User: A tryptophan on a helix marks the site where this nanobody meets its target, a DUF3284 domain-containing protein from Lactobacillus.

Target: MITIKEQANFESKDFFNYLDRQLTQAIKKSRGNDLPVKIAAGTTYQQRNVKAEITEYEFGKKYVSVFKSPKIDIKIGYYLTDTPQGCQIVFKEDVLSYDEKKHSNIGTWFYNWQLKQGAKKQLKQMKNNVLAYTK

Starting nanobody: QVQLQESGGGLVQPGGSLRLSCAASGFTVSDDTMSWVRQAPGEGREWVSVIGAGSSITYYVDSVKGRFTIARDNVKNTLYLLMDSLKSDDTAVYYCAKLGYDVFGYPIEYWGQGTQVTVSS

Folding the sequences together gives this model.
């Protein structure tokens, strides 16, 4: 399991405004229509061969999803707390299952090692995207 | 858009050498963990070598240690696999690969089209 804590120069609501837009786009694409989208715990959608379920959602505070695919099941969570300079983001990533048959000489350890190498970069990209959207 | 394109494969005799190249676009090779992965006919994928961001960590599968070298050229934004003392067991399609992430933090695998390496008498 990976946990990263970082500060951001935007408020927690700015993160969730961006996130909700991205979730709305993903859910509408999954349905194939423009009908209104509800974002809440229990909301599901599909992106290609990945099924996503939002397991926890509280605007401005937390978003947790489980992603399931033939290869990997992974839990991803964002937890936000407002601060005087913006907000603190706690990012959590937990590999729930991993199909080792697809990677004959490696197990979950090596895939997790690769995830660790990229996790800070991914969160930095997320923060930059929120700033661009909010401006 | 992330794109990876391998080249440098071919037919070579046992004991021979090849250098594989992976031209990358849409990201900077030195900023990411990069991998060489091979797949022989009817076999699963095998991670051959990995190089971490900034070249801080390298990994080689035991069967290629001392024979293969992973390297990158940051000016050309290109990943290399230098293969020496090739054996028939090294015959495979070789892929350049990396992990990326979608907007939600879900990992996405990027793969090139592959380049064939054939080691035969």
């Amino acid at each position: 399991m990976i946990t990263i804590k970082e500060q951001a120069n935007f408020e927690s609501k700015d993160f969730f405004n961006y996130l909700d837009r991205q979730l709305t786009q993903a859910i509408k694409k999954s349905r194939g229509n423009d009908l209104p989208v509800k974002i809440a715990a229990g909301t599901t959608y599909q992106q290609r061969n990945v099924k996503a379920e939002i397991t926890e959602y509280e605007f401005g505070k937390k978003y947790v999803s489980v992603f399931k695919s033939p290869k990997i099941d992974i839990k991803i969570g964002y937890y936000l707390t407002d601060t005087p300079q913006g907000c603190q983001i706690v990012f959590k990533e937990d590999v729930l299952s991993y199909d080792e048959k697809k990677h004959s000489n490696i197990g979950t350890w090596f895939y997790n090692w690769q995830l660790k190498q990229g996790a800070k970069k991914q969160l930095k990209q997320m923060k930059n995207n929120v700033l661009a959207y909010t401006k | 858009q992330v794109q990876l394109q391998e080249s440098g494969g071919g037919l070579v005799q046992p004991g021979g050498s090849l250098r594989l190249s992976c031209a990358a676009s849409g990201f900077t090779v030195s900023d990411d963990t990069m991998s060489w992965v091979r797949q022989a006919p009817g076999e699963g994928r095998e991670w051959v070598s990995v190089i971490g961001a900034g070249s801080s960590i390298t990994y080689y599968v035991d069967s290629v240690k001392g024979r293969f070298t992973i390297a990158r050229d940051n000016v050309k934004n290109t990943l290399y696999l230098l293969m020496d003392s090739l054996k028939s067991d090294d015959t495979a399609v070789y892929y350049c690969a990396k992990l990326g992430y979608d907007v939600f933090g879900y990992p996405i695998e990027y793969w090139g089209q592959g380049t064939q390496v054939t080691v035969s008498s």

How should I read the trials?

Model: Every structure, and every verdict on whether binding rises, falls or holds, is computed rather than measured. Each trial is compared with the parent sequence, the best design so far. Numbering runs sequentially along each chain, with no antibody scheme.

User: Binder Tyr106, in CDR3, lies against target Val50, Phe67, Ile72 and Ile74 and hydrogen-bonds to Ser69. How does binding shift, if at all, with Tyr106→Phe?

Model: Predicted binding hardly shifts, so the parent sequence stays. Phenylalanine keeps the nonpolar contacts without the hydrogen bond, suggesting that the hydroxyl adds little.

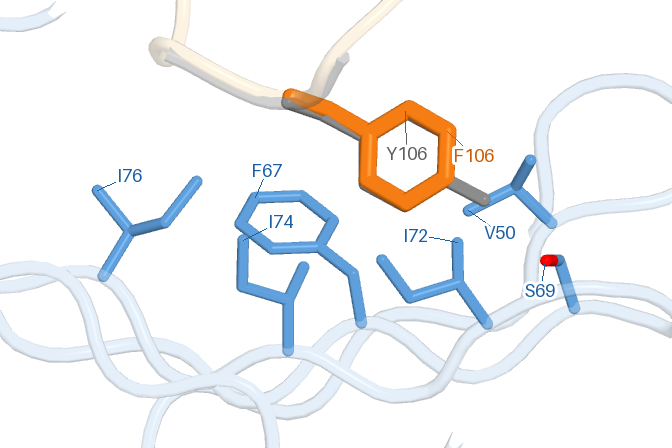
Tyr106→Phe near target Phe67 and Ser69, with the old side chain gray, the new one orange and target residues blue. In every panel, a dashed line is a polar contact in that particular model; some don't hold up in repeat predictions, and the text doesn't count them.

User: Binder Val50, in CDR2, touches target Phe110 and that tryptophan, Trp113. Say we engineer Val50→Ile: gain, loss, or no real change?

Model: No real change is predicted, and valine stays. Isoleucine meets the same rings, so its extra carbon apparently offers nothing new.

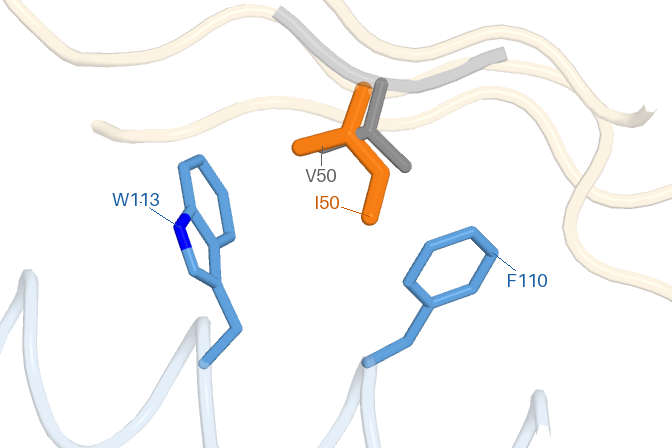
Val50→Ile beside target Phe110 and Trp113.

User: Binder Phe104, in CDR3, contacts target Leu19, Gln22, Leu23, Ala26 and Phe67. True or false: Phe104→Tyr weakens binding.

Model: True, it is predicted to become far weaker. The variant cannot be placed reliably on the target. Perhaps this largely nonpolar pocket makes a hydroxyl costly to bury.

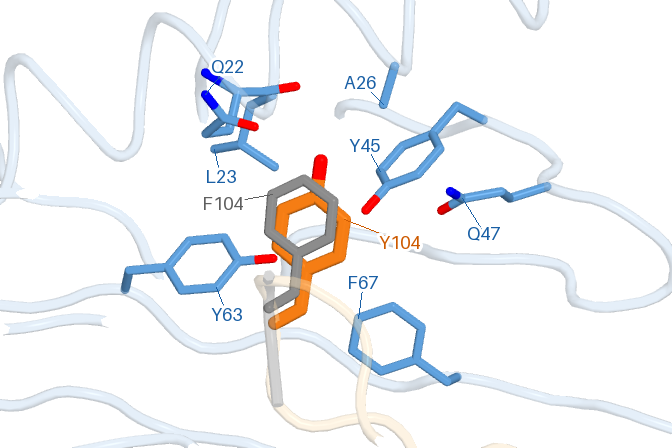
Phe104→Tyr among target Gln22, Leu23 and Phe67.

User: Binder Ile108, in CDR3, has no lasting contact with the target. If I introduce Ile108→Phe, does binding go down?

Model: No, predicted binding goes up, and Phe108 enters the parent sequence. The ring reaches target Gln47, Arg48 and Val50, probably covering surface that isoleucine misses. Binder Tyr101 and Val103 also gain hydrogen bonds, though binder Phe104 leaves target Phe67.

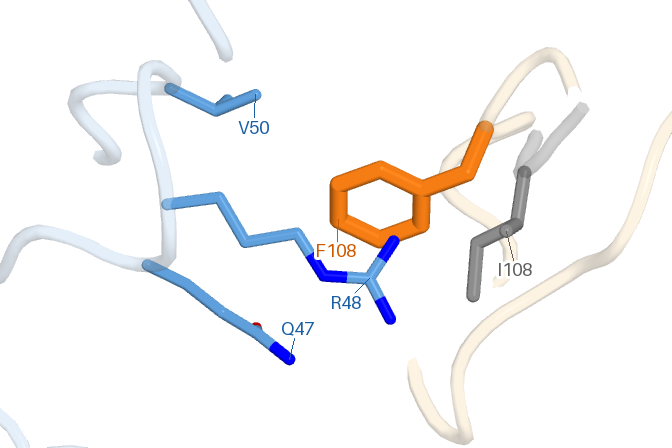
Ile108→Phe beside target Gln47, Arg48 and Val50.

User: Binder Tyr106 still sits by target Val50, Phe67, Ser69, Ile72 and Ile74. What would you expect Tyr106→Trp to do to binding?

Model: Weaken it greatly, by prediction. Tryptophan touches the same residues but lacks the Ser69 bond, and the binder's nearby backbone loses hydrogen bonds to target Tyr78 and Gln122. The larger ring may displace the loop.

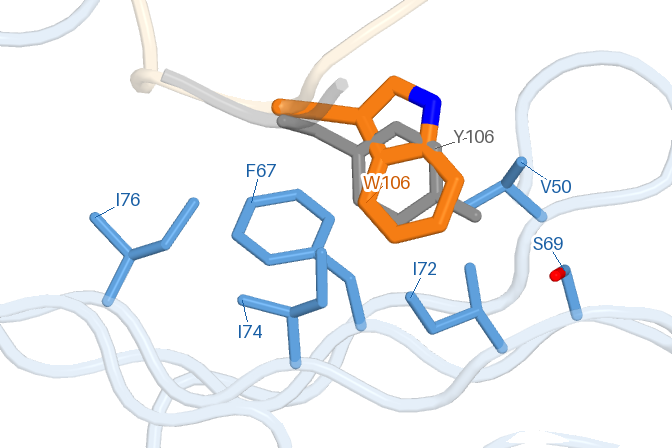
Tyr106→Trp among target Phe67, Ser69 and Ile74.

User: And how does binding shift with Tyr106→Thr, in that same patch?

Model: It shifts sharply downward in the prediction. Threonine retains only target Phe67 and seems too short to span these strands, a loss that new contacts elsewhere do not offset.

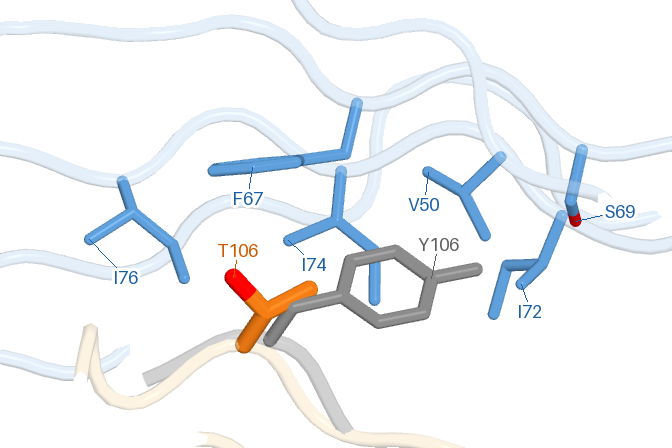
Tyr106→Thr with target Val50, Phe67 and Ile72.

User: Binder Glu109, in CDR3, forms a salt bridge with target Lys71. Say we make Glu109→Tyr: gain, loss, or no real change?

Model: A large predicted loss. Tyrosine touches and hydrogen-bonds to target Gln114, while binder Thr33 and Leu99 lose contacts along that helix. Either the missing charge pair or the disturbed packing could be responsible.

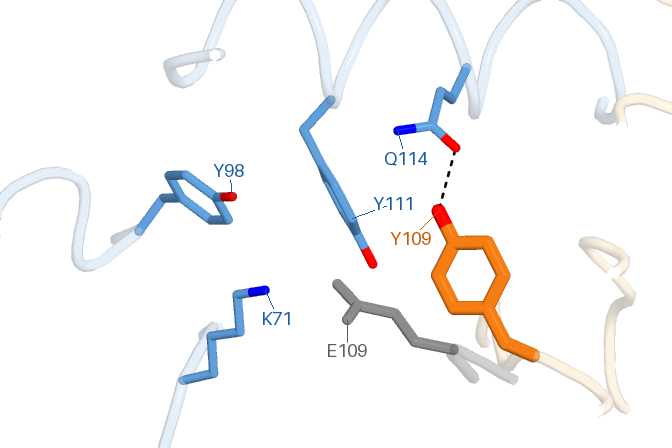
Glu109→Tyr near target Lys71, Tyr111 and Gln114.

User: Back to binder Tyr106, on the patch around target Phe67 and Ile74. True or false: Tyr106→Ile weakens binding.

Model: True, computed binding is much weaker. Like threonine, isoleucine reaches only target Phe67. Being hydrophobic appears insufficient without the reach and shape of a six-membered ring.

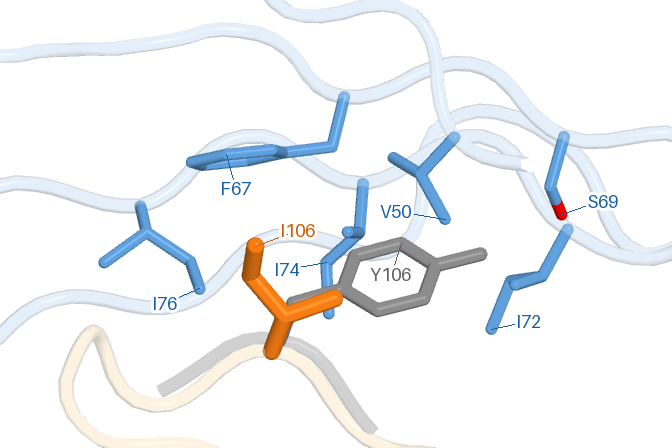
Tyr106→Ile with target Val50, Phe67 and Ile74.

User: Binder Leu99, in CDR3, nestles against target Tyr111, Gln114 and Leu115. If I introduce Leu99→Lys, does binding go down?

Model: Yes, it is predicted to drop steeply. Lysine keeps only Gln114, and binder Thr33 and Trp47 lose contacts with target rings. A charge probably fits poorly in this mostly nonpolar spot.

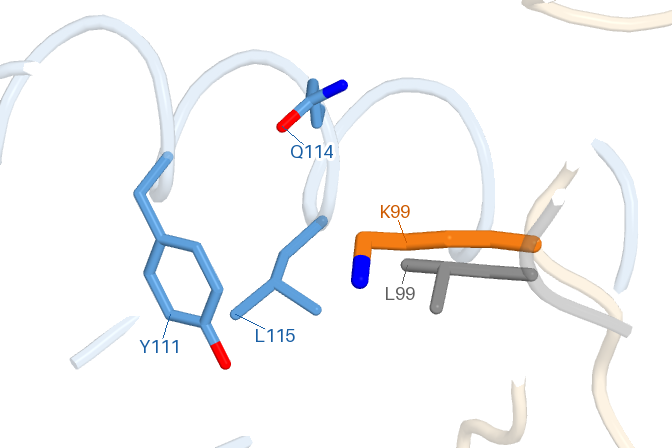
Leu99→Lys beside target Tyr111, Gln114 and Leu115.

User: What would you expect from Leu99→Ser, against those same residues?

Model: Much weaker binding is expected. Serine only grazes target Gln114, and binder Thr33 and Val50 lose hold of target Trp113. Leucine's bulk may support the packing around it.

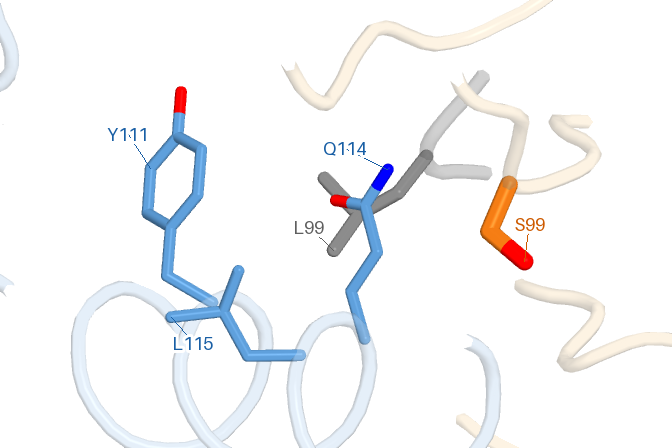
Leu99→Ser beside target Tyr111, Gln114 and Leu115.

User: Binder Val50 now rests on target Trp113 and Gln114. How does binding shift, if at all, with Val50→Asn?

Model: Modelled binding shifts downward. Asparagine touches target Phe110 and Trp113, and hydrogen bonds appear elsewhere, but a polar amide likely suits these rings less well than valine or isoleucine does.

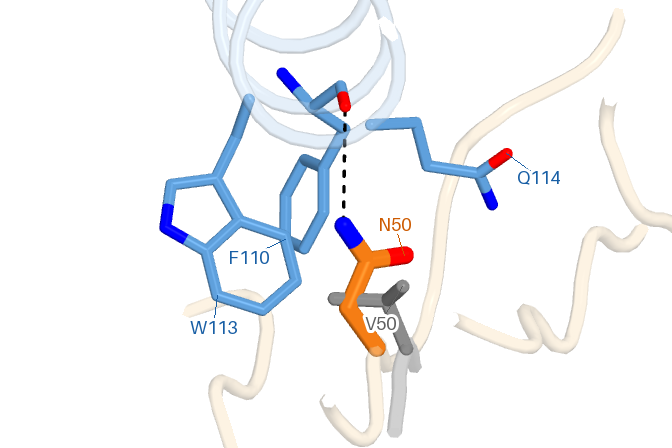
Val50→Asn near target Phe110, Trp113 and Gln114.

User: Binder Tyr101, in CDR3, touches target Gly118 and Gln122 and hydrogen-bonds to the Gln114 backbone. With Tyr101→Lys: gain, loss, or no real change?

Model: A predicted loss. Lysine forms a salt bridge with target Glu93 and runs along Leu115, Gly118, Ala119 and Gln122. That may not repay losing the ring and its hydrogen bond, though the contacts give no clear explanation.

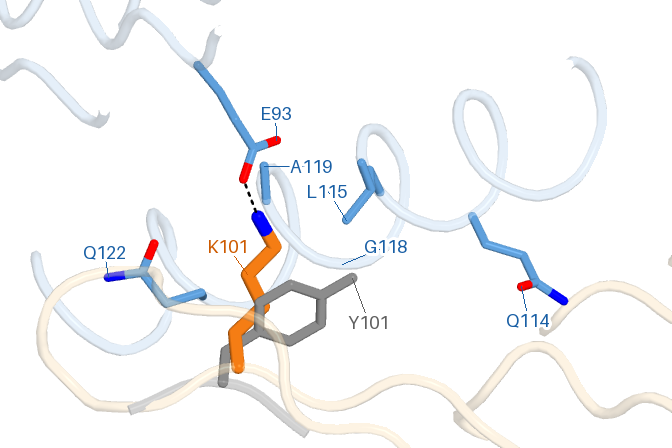
Tyr101→Lys with target Glu93, Gly118 and Gln122.

User: In CDR3, binder Leu99 contacts target Tyr111, Gln114 and Leu115; binder Asp102 brushes target Gln47 and Gln122; and binder Pro107 meets target Ile74 and Leu115. True or false: combining Leu99→Ile, Asp102→Thr and Pro107→Lys weakens binding.

Model: True, predicted binding is far weaker. No dependable arrangement emerges. Replacing a rigid proline with a charge beside nonpolar residues is a plausible cause, but no single substitution can be blamed.

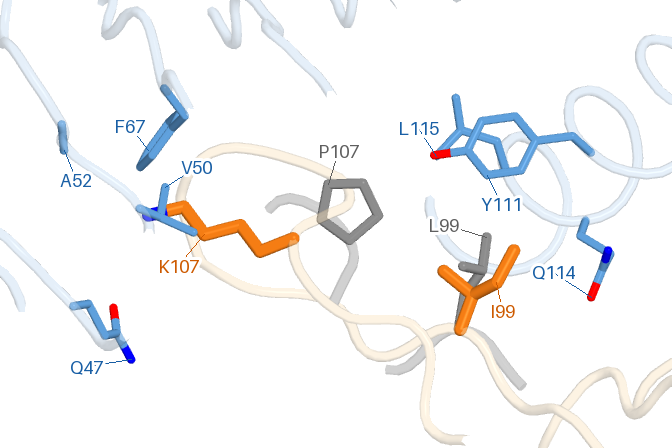
Pro107→Lys and Leu99→Ile, laid onto the parent sequence's pose, near target Phe67, Tyr111 and Leu115.

User: Binder Phe104 touches target Leu19, Gln22, Leu23 and Ala26, and its backbone hydrogen-bonds to Tyr78. If I introduce Phe104→Val, does binding go down?

Model: No, it is predicted to rise, and Val104 joins Phe108 in the parent sequence. Valine keeps the backbone bond and meets target Leu23, Tyr63 and Phe67. Binder Asp102 gains hydrogen bonds to target Gln47 and Gln122, while binder Tyr106 loses its bond to target Ser69. The smaller side chain may let this version of the loop settle differently.

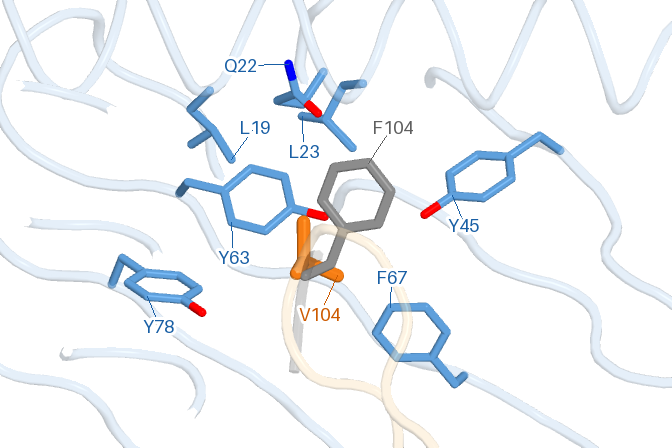
Phe104→Val among target Leu23, Tyr63, Phe67 and Tyr78.

User: Binder Val104 now occupies that pocket, binder Gly52 in CDR2 skims target Trp113, and binder Pro107 contacts target Ile74 and Leu115. What would you expect from Gly52→Leu, Val104→Thr and Pro107→Arg together?

Model: A severe weakening of predicted binding. The binder's placement is uncertain, so crowding at 52, polarity at 104 and charge at 107 all remain possible reasons.

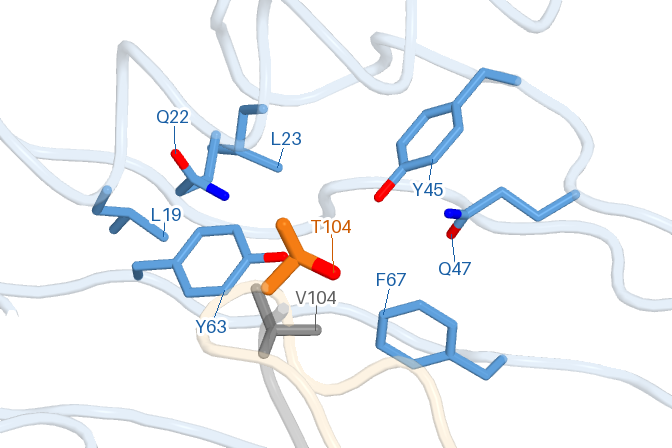
Val104→Thr near target Leu23, Tyr63 and Phe67.

User: Binder Thr33, in CDR1, touches target Trp113 and Gln114. Binder Tyr101 meets target Gly118 and the Gln114 backbone, and binder Glu109 now only brushes target Lys71, Ile106 and Tyr111. How does binding shift with Thr33→Ala, Tyr101→Arg and Glu109→Trp?

Model: It shifts upward in the prediction, and all three enter the parent sequence. Alanine touches target Trp113 and Gln117. Arginine forms a salt bridge with target Glu93 and a hydrogen bond to the Leu115 backbone, while tryptophan lies on target Tyr111 and Gln114. They may work jointly, and none earns separate credit: lysine at 101 also reaches Glu93, and tyrosine at 109 is also aromatic, yet each fares poorly alone.

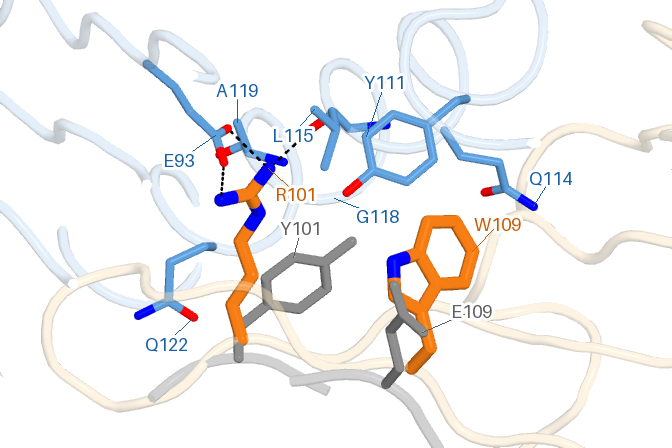
Tyr101→Arg and Glu109→Trp with target Glu93, Tyr111, Gln114 and Leu115.

User: Binder Arg101 and Trp109 hold those contacts, and binder Tyr106 rests on target Val50 and Phe67. Say we engineer Arg101→Leu, Tyr106→Phe and Trp109→Glu: gain, loss, or no real change?

Model: A large computed loss. Leucine touches target Phe91 and Leu115, phenylalanine spreads toward target Tyr45 and Gln47, and glutamate hydrogen-bonds to target Tyr111. The binder moves, losing framework hydrogen bonds to target Ser104 and Asn105. Since Tyr106→Phe alone is neutral in the starting design, the lost salt bridge and tryptophan packing are likelier causes.

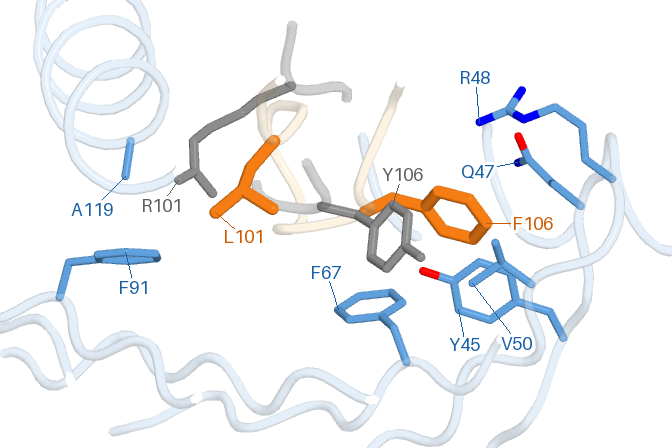
Arg101→Leu and Tyr106→Phe near target Tyr45, Phe67 and Phe91.

User: Binder Val104 contacts target Leu23 and Phe67, with its backbone bonded to Tyr78. True or false: Val104→Phe weakens binding.

Model: False; predicted binding barely shifts, and valine stays. Phenylalanine keeps the backbone bond and returns to target Leu19, Gln22, Leu23 and Ala26. Valine's earlier advantage seems to depend on the surrounding sequence.

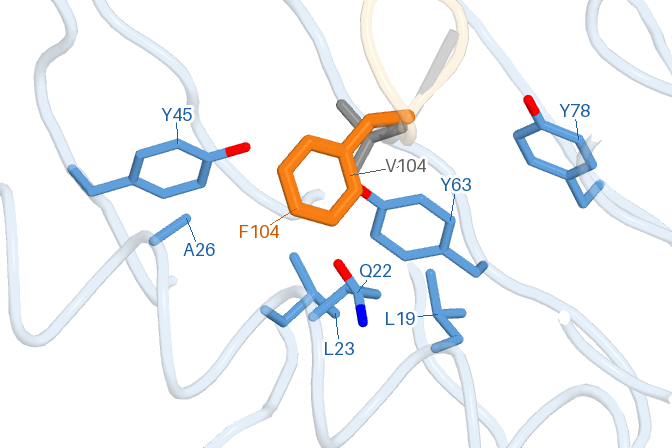
Val104→Phe among target Leu19, Leu23, Ala26 and Tyr78.

User: Which design is best overall?

Model: The one carrying Thr33→Ala, Tyr101→Arg, Phe104→Val, Ile108→Phe and Glu109→Trp. It is predicted to bind far better than the start, with a confidently modelled interface.

Final nanobody: QVQLQESGGGLVQPGGSLRLSCAASGFTVSDDAMSWVRQAPGEGREWVSVIGAGSSITYYVDSVKGRFTIARDNVKNTLYLLMDSLKSDDTAVYYCAKLGRDVVGYPFWYWGQGTQVTVSS

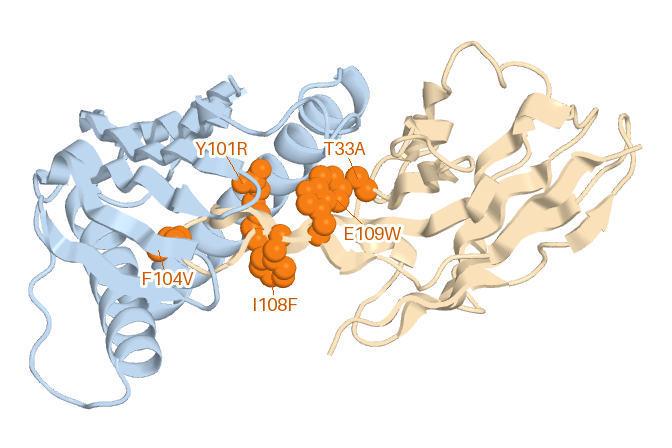
The whole final complex, with the target pale blue, the binder pale orange and side chains that differ from the start as orange spheres.

User: What does this target want from a binder?

Model: The predictions favor nonpolar cover for the target helix bearing Phe110, Trp113 and Leu115, supplied by binder Trp47, Tyr59, Leu99, Pro107 and valine or isoleucine at 50. Polar links surround it, including binder Asp32 to target Lys121.

Within the binder's CDR3, they favor tyrosine or phenylalanine at 106 and valine or phenylalanine at 104. Phenylalanine at 108 helps when introduced, although it is not among the final contacts. Arg101 and Trp109 are favored as a set with Ala33 in CDR1.

They disfavor asparagine at 50, lysine or serine at 99, tyrosine at 104, and short branched residues or tryptophan at 106. Lone changes to Lys101 or Tyr109 also lower predicted binding, as do both combinations that replace Pro107 with a positive charge.